# Fitting a nanobody to the helices of a DUF1877 protein

How does a binder grip a helical surface where greasy side chains lie among acidic ones? Covering nonpolar atoms usually helps, but taking water away from a charge has a price. That is the problem posed by this site on a DUF1877 family protein from Actinomycetes.

The target sequence, possibly one domain of the protein: MEATAQSDGVAGEDLLTRDVHMWIYASDEPGGYRIPDVPEEVSEAAGPEVARTKLWGSEAAHGLCATFLPHLAERDLRVQPDDVEAFATECAVLMVNLAVLSAASGYDEDRIRGYLRNFISAADRAREAGGGVLIW

The starting binder, a 120-residue nanobody: EVQLVESGGGLVQAGGSLRLSCAASGFTLRTLVTTWYRQAPGKEREWVAAIFSDNSTLYADSVKGRFTISRDNSKNTVYLQMNSLKPEDTAVYYCNVLYPIGPTDFEVYWGQGTQVTVSS

In silico complex, binder last:
């Protein structure tokens, strides 16, 4: 019996799994923000470290007009509250053309869909809370 | 008014060829991502091919080597040349375009579709 859950993410650099969070302003915290806890069943997976370049910073993502997610190739992504709707729209546009991302990156569609759902979910929570989105 | 119109579909025997057109009016396709999808009866819409703003292209494995996507900026039209057609290619073919509505915002426009029927 396979227990696998798997998707990849257990080899080398793939073990460095990234997360998406919503964040809110918190003037009493060092740095000025807080990441609220979410229920354990809420997924925050953003993929392995290598996805920064092979998926989110890929030529296909750029070609599909992504402007937020490709920053992950060079740094963590912090989406300010005023940009949350644009970020969510970017994710929805990528979701329409998921097969293009899959063909270019080598990740299967279900895996990419899962990450984008997590990003949209974080964006929805951020919008309701007046906060932003962080992917590191 | 922004419009995206597919044409060129029809009935063709297996092994034949068709060229589909996706013509834009009210906006220019030159720098936009244009993608072809198809939908057979009772099935979900399936990606076929894409052409990006820099004219690079990608194809679904099922059509690679048989279909070619291209753009003619002088006619504001994207084409899908379909060769070696098979009955499995029977579907309504749609194009879509990522159309900018702000510096970081896009809408996805779809055409109404053109029917391709490949008989055996």
């Amino acid at each position: 019996m396979e227990a696998t859950a798997q998707s990849d993410g257990v080899a080398g650099e793939d073990l460095l799994t990234r997360d998406v969070h919503m964040w809110i302003y918190a003037s009493d915290e060092p740095g000025g923000y807080r990441i609220p806890d979410v229920p354990e069943e809420v997924s925050e997976a953003a993929g392995p470290e290598v996805a920064r370049t092979k998926l989110w910073g890929s030529e296909a993502a750029h070609g599909l007009c992504a402007t937020f997610l490709p920053h992950l190739a060079e740094r963590d992504l912090r989406v300010q509250p005023d940009d949350v709707e644009a970020f969510a729209t970017e994710c929805a546009v990528l979701m329409v053309n998921l097969a293009v991302l899959s063909a270019a990156s080598g990740y299967d569609e279900d895996r990419i869909r899962g990450y984008l759902r997590n990003f949209i979910s974080a964006a929805d929570r951020a919008r309701e809370a007046g906060g932003g989105v962080l992917i590191w | 008014e922004v419009q995206l119109v597919e044409s060129g579909g029809g009935l063709v025997q297996a092994g034949g060829s068709l060229r589909l057109s996706c013509a834009a009016s009210g906006f220019t396709l030159r720098t936009l991502v244009t993608t072809w999808y198809r939908q057979a009866p009772g099935k979900e819409r399936e990606w076929v091919a894409a052409i990006f703003s820099d004219n690079s292209t990608l194809y679904a494995d099922s059509v690679k080597g048989r279909f070619t996507i291209s753009r003619d900026n002088s006619k504001n039209t994207v084409y899908l040349q379909m060769n070696s057609l098979k009955p499995e290619d029977t579907a309504v073919y749609y194009c879509n375009v990522l159309y900018p509505i702000g510096p970081t915002d896009f809408e996805v426009y779809w055409g109404q579709g053109t029917q391709v029927t490949v008989s055996s």

Residues are numbered sequentially along each chain, without an antibody numbering scheme. Every structure and binding outcome here is computed, and none has been measured. Each variant is compared with the parent sequence, the best design up to that point. The starting binder has no reliably predicted pose.

## The CDR3 and CDR2 loops

Should P100->I + P103->R, both in CDR3, be considered a gain-of-binding variant? Yes, the predicted gain is large. A defined pose emerges, with the binder's I100 against the target's C65 and V93, while its R103 forms a salt bridge with D83 and rests on A86. Grease meets grease and charge meets countercharge, and losing two prolines may also free the loop, though these effects cannot be separated. This becomes the parent sequence.

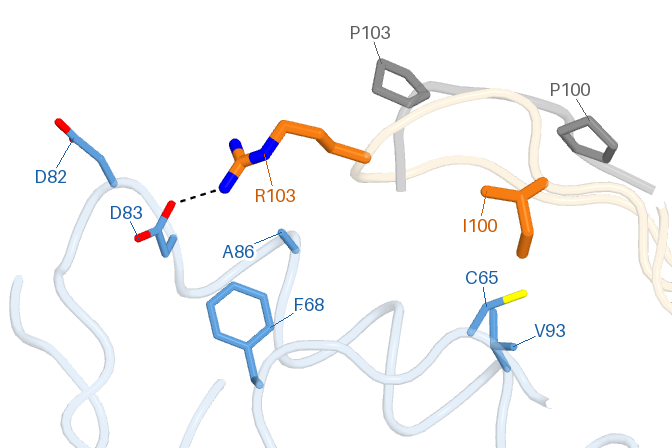
P100->I + P103->R near the target's C65, D83, A86 and V93, with old side chains gray, new ones orange and target residues blue. Here and below, any dashes link polar atoms that lie close in one sampled model; some don't hold up in repeat predictions, and the text doesn't count them.

Which direction does the predicted affinity move with F52->D + L58->F in CDR2? Sharply downward, and no dependable pose remains. The binder's F52 covers the target's G63, L64 and V100, while L58 only grazes A60, V100 and A104. A carboxylate on that nonpolar patch is a plausible culprit, but the bulkier residue at 58 may share the blame.

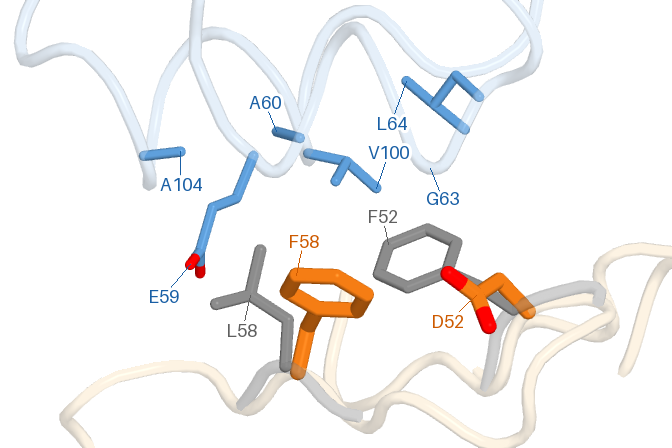
F52->D + L58->F with the target's A60, G63, L64, V100 and A104.

## Near the target's V96 and N97

Is this binder improved by N96->F at the base of CDR3? It appears not; modelled binding worsens. Both side chains merely brush the target's V96 and N97. Elsewhere, the binder's L32 and T104 gain contacts, but Y37 loses a hydrogen bond to the target's N97, and I100 leaves C65 and V93. The ring seems to disturb the fit without adding a grip of its own.

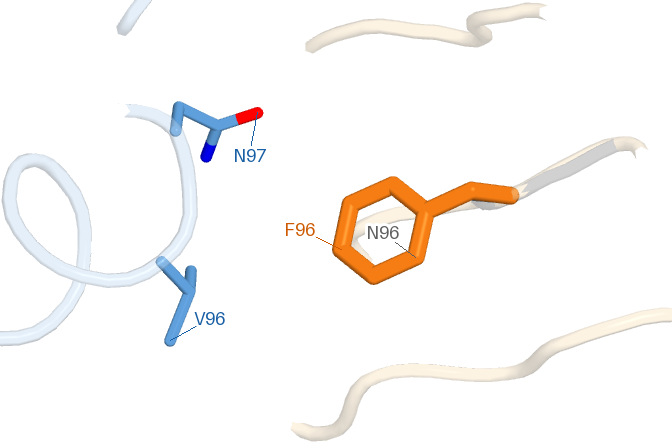
N96->F beside the target's V96 and N97.

Would the T35->K variant, altered in CDR1, be expected to bind more weakly than the parent sequence, or more strongly? Much more weakly, most likely. Threonine scarcely reaches the target's N97 and V100, whereas lysine hydrogen-bonds to N97. But the binder's Y37 loses its own bond to N97, and I100 and V108 lose their packing on the target's V93 and V96. One new bond apparently cannot pay for accommodating a long, charged side chain.

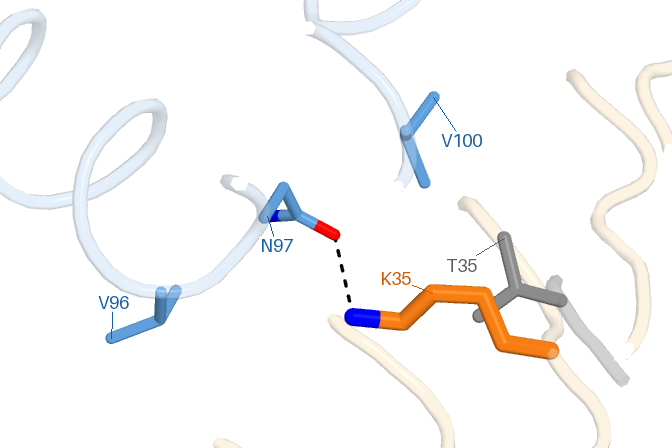
T35->K near the target's V96, N97 and V100.

## The nonpolar contacts

Does I100->F + T104->R in CDR3 count as a gain-of-binding variant? No, predicted binding falls steeply, and the pose becomes uncertain. In the parent sequence, the binder's I100 sits on the target's C65 and V93, and T104 on E85 and A86. An arginine near a glutamate sounds attractive, but both replacements are larger, and either could crowd the loop off the helix.

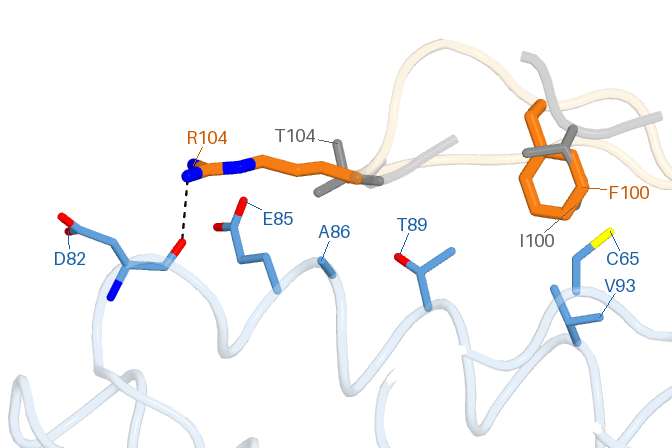
I100->F + T104->R with the target's C65, E85, A86 and V93.

Which way does the computed affinity go with V33->I + L98->R, in CDR1 and CDR3? Far downward, again without a trustworthy pose. The binder's V33 lies on the target's L64, and L98 on V93. Isoleucine adds just one carbon, while arginine brings a charge to a nonpolar contact, so arginine is the likelier offender, though it is not tested alone.

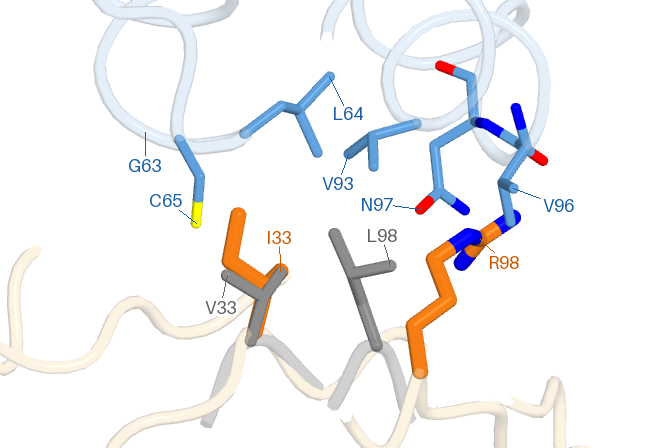
V33->I + L98->R with the target's L64 and V93.

Is the binder improved by F52->L in CDR2? It appears so; predicted binding strengthens. Leucine keeps the contacts with the target's G63 and L64 and trades V100 for A60. Next door, the binder's S53 gains two hydrogen bonds to the backbone of G63, one from its own backbone, and L58 settles onto the target's A104. Glycine leaves a helix backbone exposed, and the smaller leucine probably lets CDR2 approach it. This is the new parent sequence.

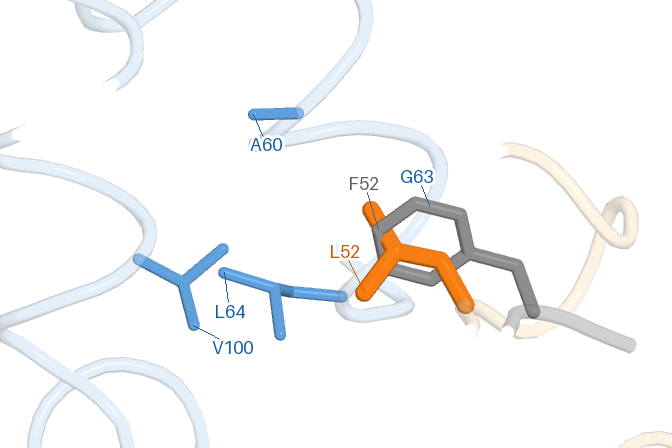
F52->L among the target's A60, G63, L64 and V100.

Would F106->L in CDR3 make predicted binding weaker or stronger? Weaker, by a wide margin. Phenylalanine spans the target's T89, A92, V93 and V96, while leucine reaches only A92 and V93. The binder's Y37, L98 and T104 pick up contacts, but L52 loses the target's A60 and V108 loses V96. In this setting, the lost coverage seems to outweigh the additions.

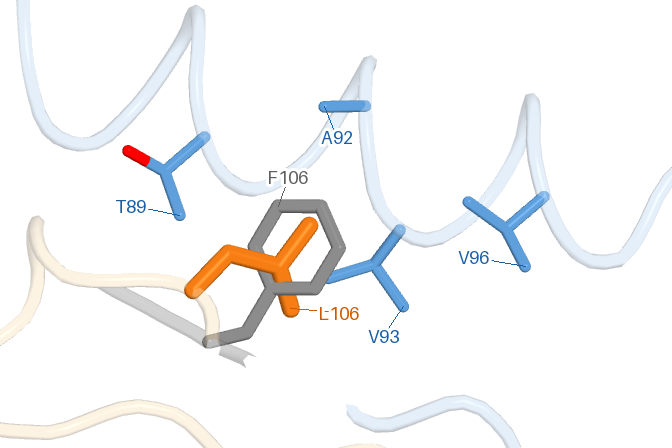
F106->L against the target's T89, A92, V93 and V96.

## Polar neighbours along CDR2 and CDR3

Should D54->N + L98->N, in CDR2 and CDR3, be considered a gain-of-binding variant? No, it suffers a large predicted loss. The binder's residue 54 goes from grazing the target's G63 to packing and bonding with it, and residue 98 leaves V93 to pack on V96 and bond to its backbone. However, the whole pose shifts, costing CDR2 contacts at L52, S53 and L58. The binder's R103 finds the target's E85 and D124 but also nears the like-charged R127. The new bonds apparently come at the expense of a better placement.

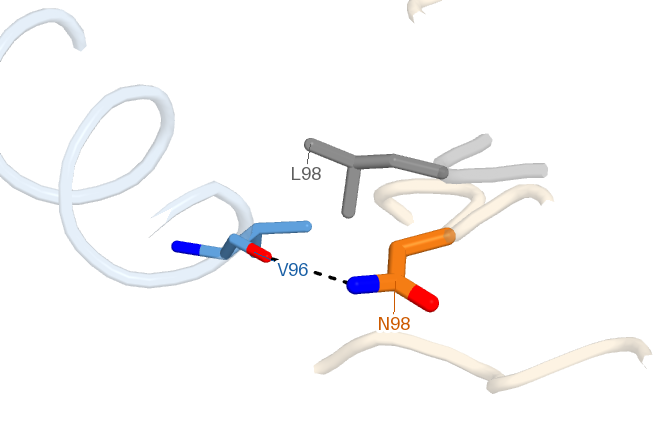
L98->N beside the target's V96.

Where does the modelled affinity move with R103->W in CDR3? Steeply downward. Tryptophan keeps the contact with the target's A86 and adds F68, but cannot form the salt bridge to D83. The binder's L58 also comes off the target's A104. Extra nonpolar contact seems a poor exchange for that charge pair.

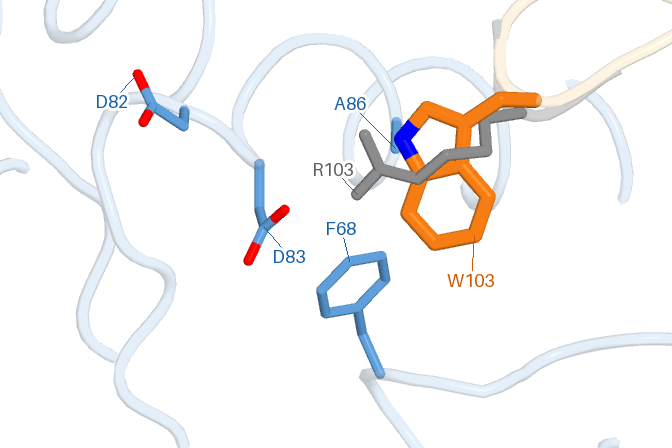
R103->W near the target's F68, D82, D83 and A86.

Does S56->L in CDR2 improve the binder? It appears not; the prediction hardly changes. Serine has no consistent partner, whereas leucine leans on the target's E59. The binder's D54 now also lies close to E59, so repulsion between the two acids may cancel the added packing. The parent sequence keeps its serine.

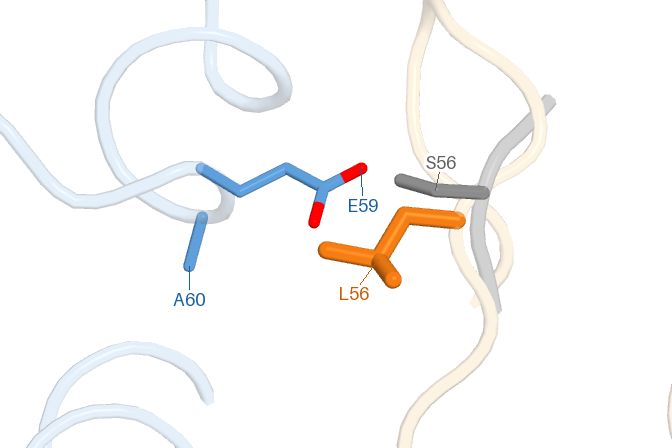
S56->L beside the target's E59 and A60.

Would the L58->F + I100->L + T104->G + F106->I variant be expected to bind more weakly or more strongly? Far more weakly, with no convincing pose. These mutations alter the binder's contact with the target's A104 in CDR2, and three CDR3 contacts spanning C65 and the helix from E85 to V96. Glycine also removes a side chain and loosens the loop. With so much changed, no single cause can be assigned.

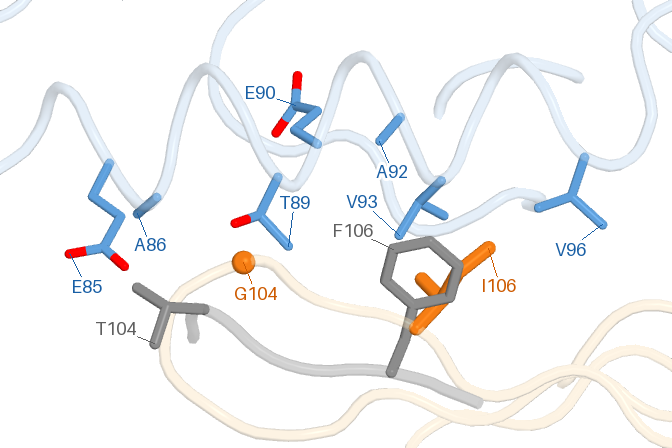
T104->G + F106->I along the target's E85, A86, T89, A92, V93 and V96.

Is L52->M + S53->V + D54->N + F106->P a gain-of-binding variant? No, computed binding drops heavily. The binder's M52 retains only the target's A60, V53 loses both hydrogen bonds to G63, and P106 holds T89 and V93 but gives up A92 and V96. Gains include a bond from the binder's N54 to the target's E59 and some packing by V33 and I100. Dismantling the grip on G63 probably hurts, although proline may too.

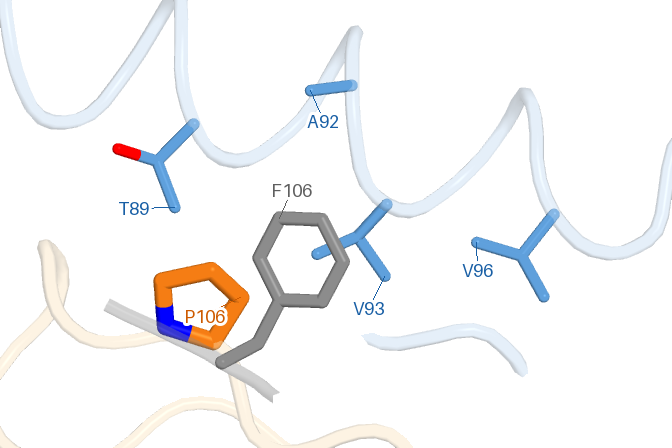
F106->P against the target's T89, A92, V93 and V96.

## Across the CDR loops

Which direction does the predicted affinity take with D54->N + S56->L + L98->N + F106->L? Upward. In CDR2, N54 goes beyond aspartate's light touch, packing on the target's G63 and bonding to the backbone of E59, while L56 covers E59 and A60. In CDR3, N98 swaps packing on the target's V93 for a hydrogen bond to N97, and L106 again holds just A92 and V93. The binder's I100 and T104 gain contacts with the target's T89, while V108 loses V96.

Earlier, these same mutations were neutral or damaging. Perhaps N54 removes the repulsion seen with L56, while L56 steadies a pose that would otherwise shift. The credit belongs to the combination, which becomes the parent sequence.

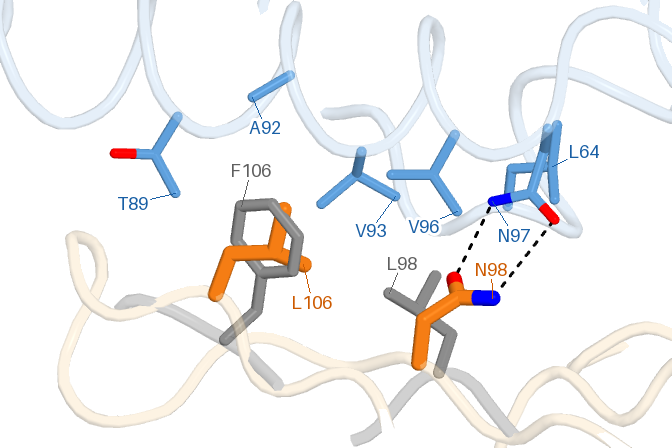
L98->N + F106->L with the target's A92, V93, V96 and N97.

Is this binder improved by I101->L in CDR3? It appears not; predicted binding stays about level. Neither side chain makes lasting contact with the target, so exchanging these isomers presumably matters little. Isoleucine stays.

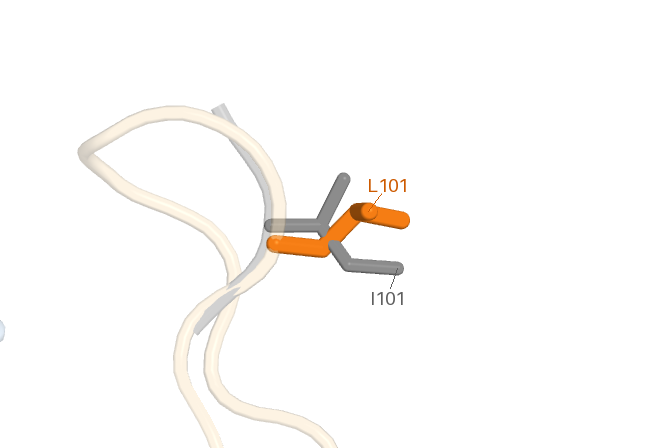
I101->L, with no target residue close enough to be drawn.

Would R103->W, made in this parent sequence, be expected to bind more weakly or more strongly? More weakly, most likely. The salt bridge to the target's D83 disappears again, and tryptophan only skims A86 and T89. Losses in two backgrounds suggest that this position benefits from its positive charge.

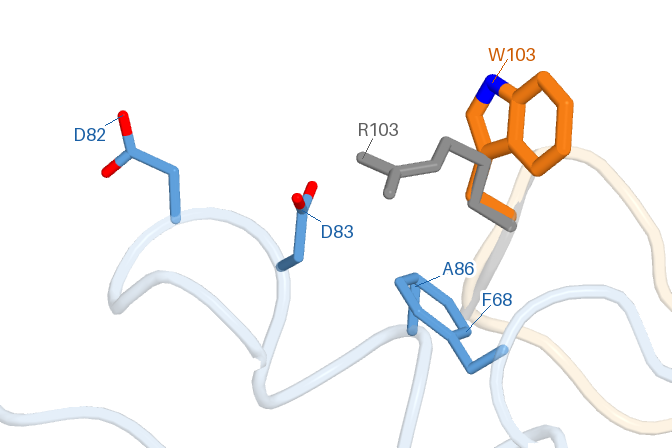
R103->W with the target's F68, D82, D83 and A86.

Should V33->L + L52->Y, in CDR1 and CDR2, be considered a gain-of-binding variant? No, the predicted loss is large. The binder's L33 keeps the target's L64 and adds V100, and L58 gains A103. But Y52 leaves G63 and L64, lying on E59, A60 and V100, and the hydrogen bonds from the binder's S53 and N54 to the target backbone vanish. Added bulk at either position may hold CDR2 away from the helix.

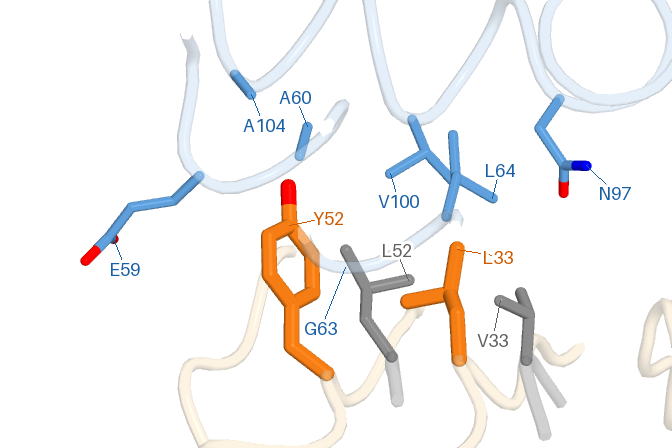
V33->L + L52->Y near the target's E59, A60, G63, L64 and V100.

## What this target asks of a binder

The best design carries F52->L + D54->N + S56->L + L98->N + P100->I + P103->R + F106->L. It has a confidently modelled interface and is predicted to bind far better than the starting sequence.

Its sequence: EVQLVESGGGLVQAGGSLRLSCAASGFTLRTLVTTWYRQAPGKEREWVAAILSNNLTLYADSVKGRFTISRDNSKNTVYLQMNSLKPEDTAVYYCNVNYIIGRTDLEVYWGQGTQVTVSS

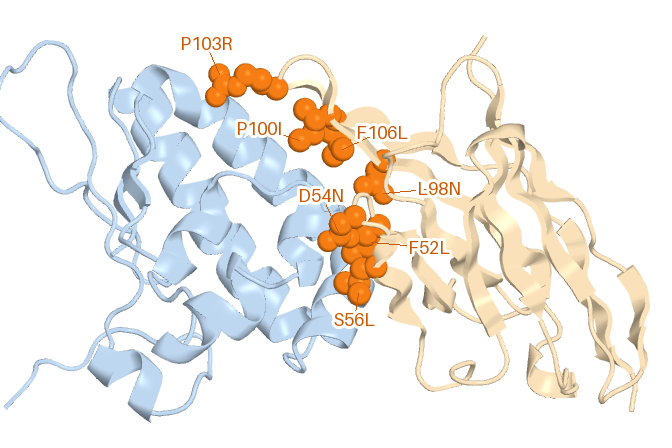
The final complex, with the target pale blue, the binder pale orange and side chains that differ from the start as orange spheres.

Around the target's E59 to L64, the predictions favor a close approach by CDR2: leucine at binder position 52, and small polar S53 and N54 to bond with the target backbone. The binder's V33 and L56 add nonpolar cover, while W47, A50 and L58 meet the target's stretch from A99 to A104.

Along the target's D83 to N97, they favor a positive charge at binder position 103 facing D83, a compact T104 that packs and bonds through its backbone, and aliphatic I100 and L106 over T89, A92 and V93. The binder's N98 supplies a bond to the target's N97, but N54, L56, N98 and L106 are supported only as a set.

The predictions argue against bulk at binder positions 35 and 96, against trading R103 for an aromatic ring and, more tentatively, against charges on the nonpolar contacts. Above all, they favor judging a new contact by what it displaces, especially the hydrogen bonds to the target's G63.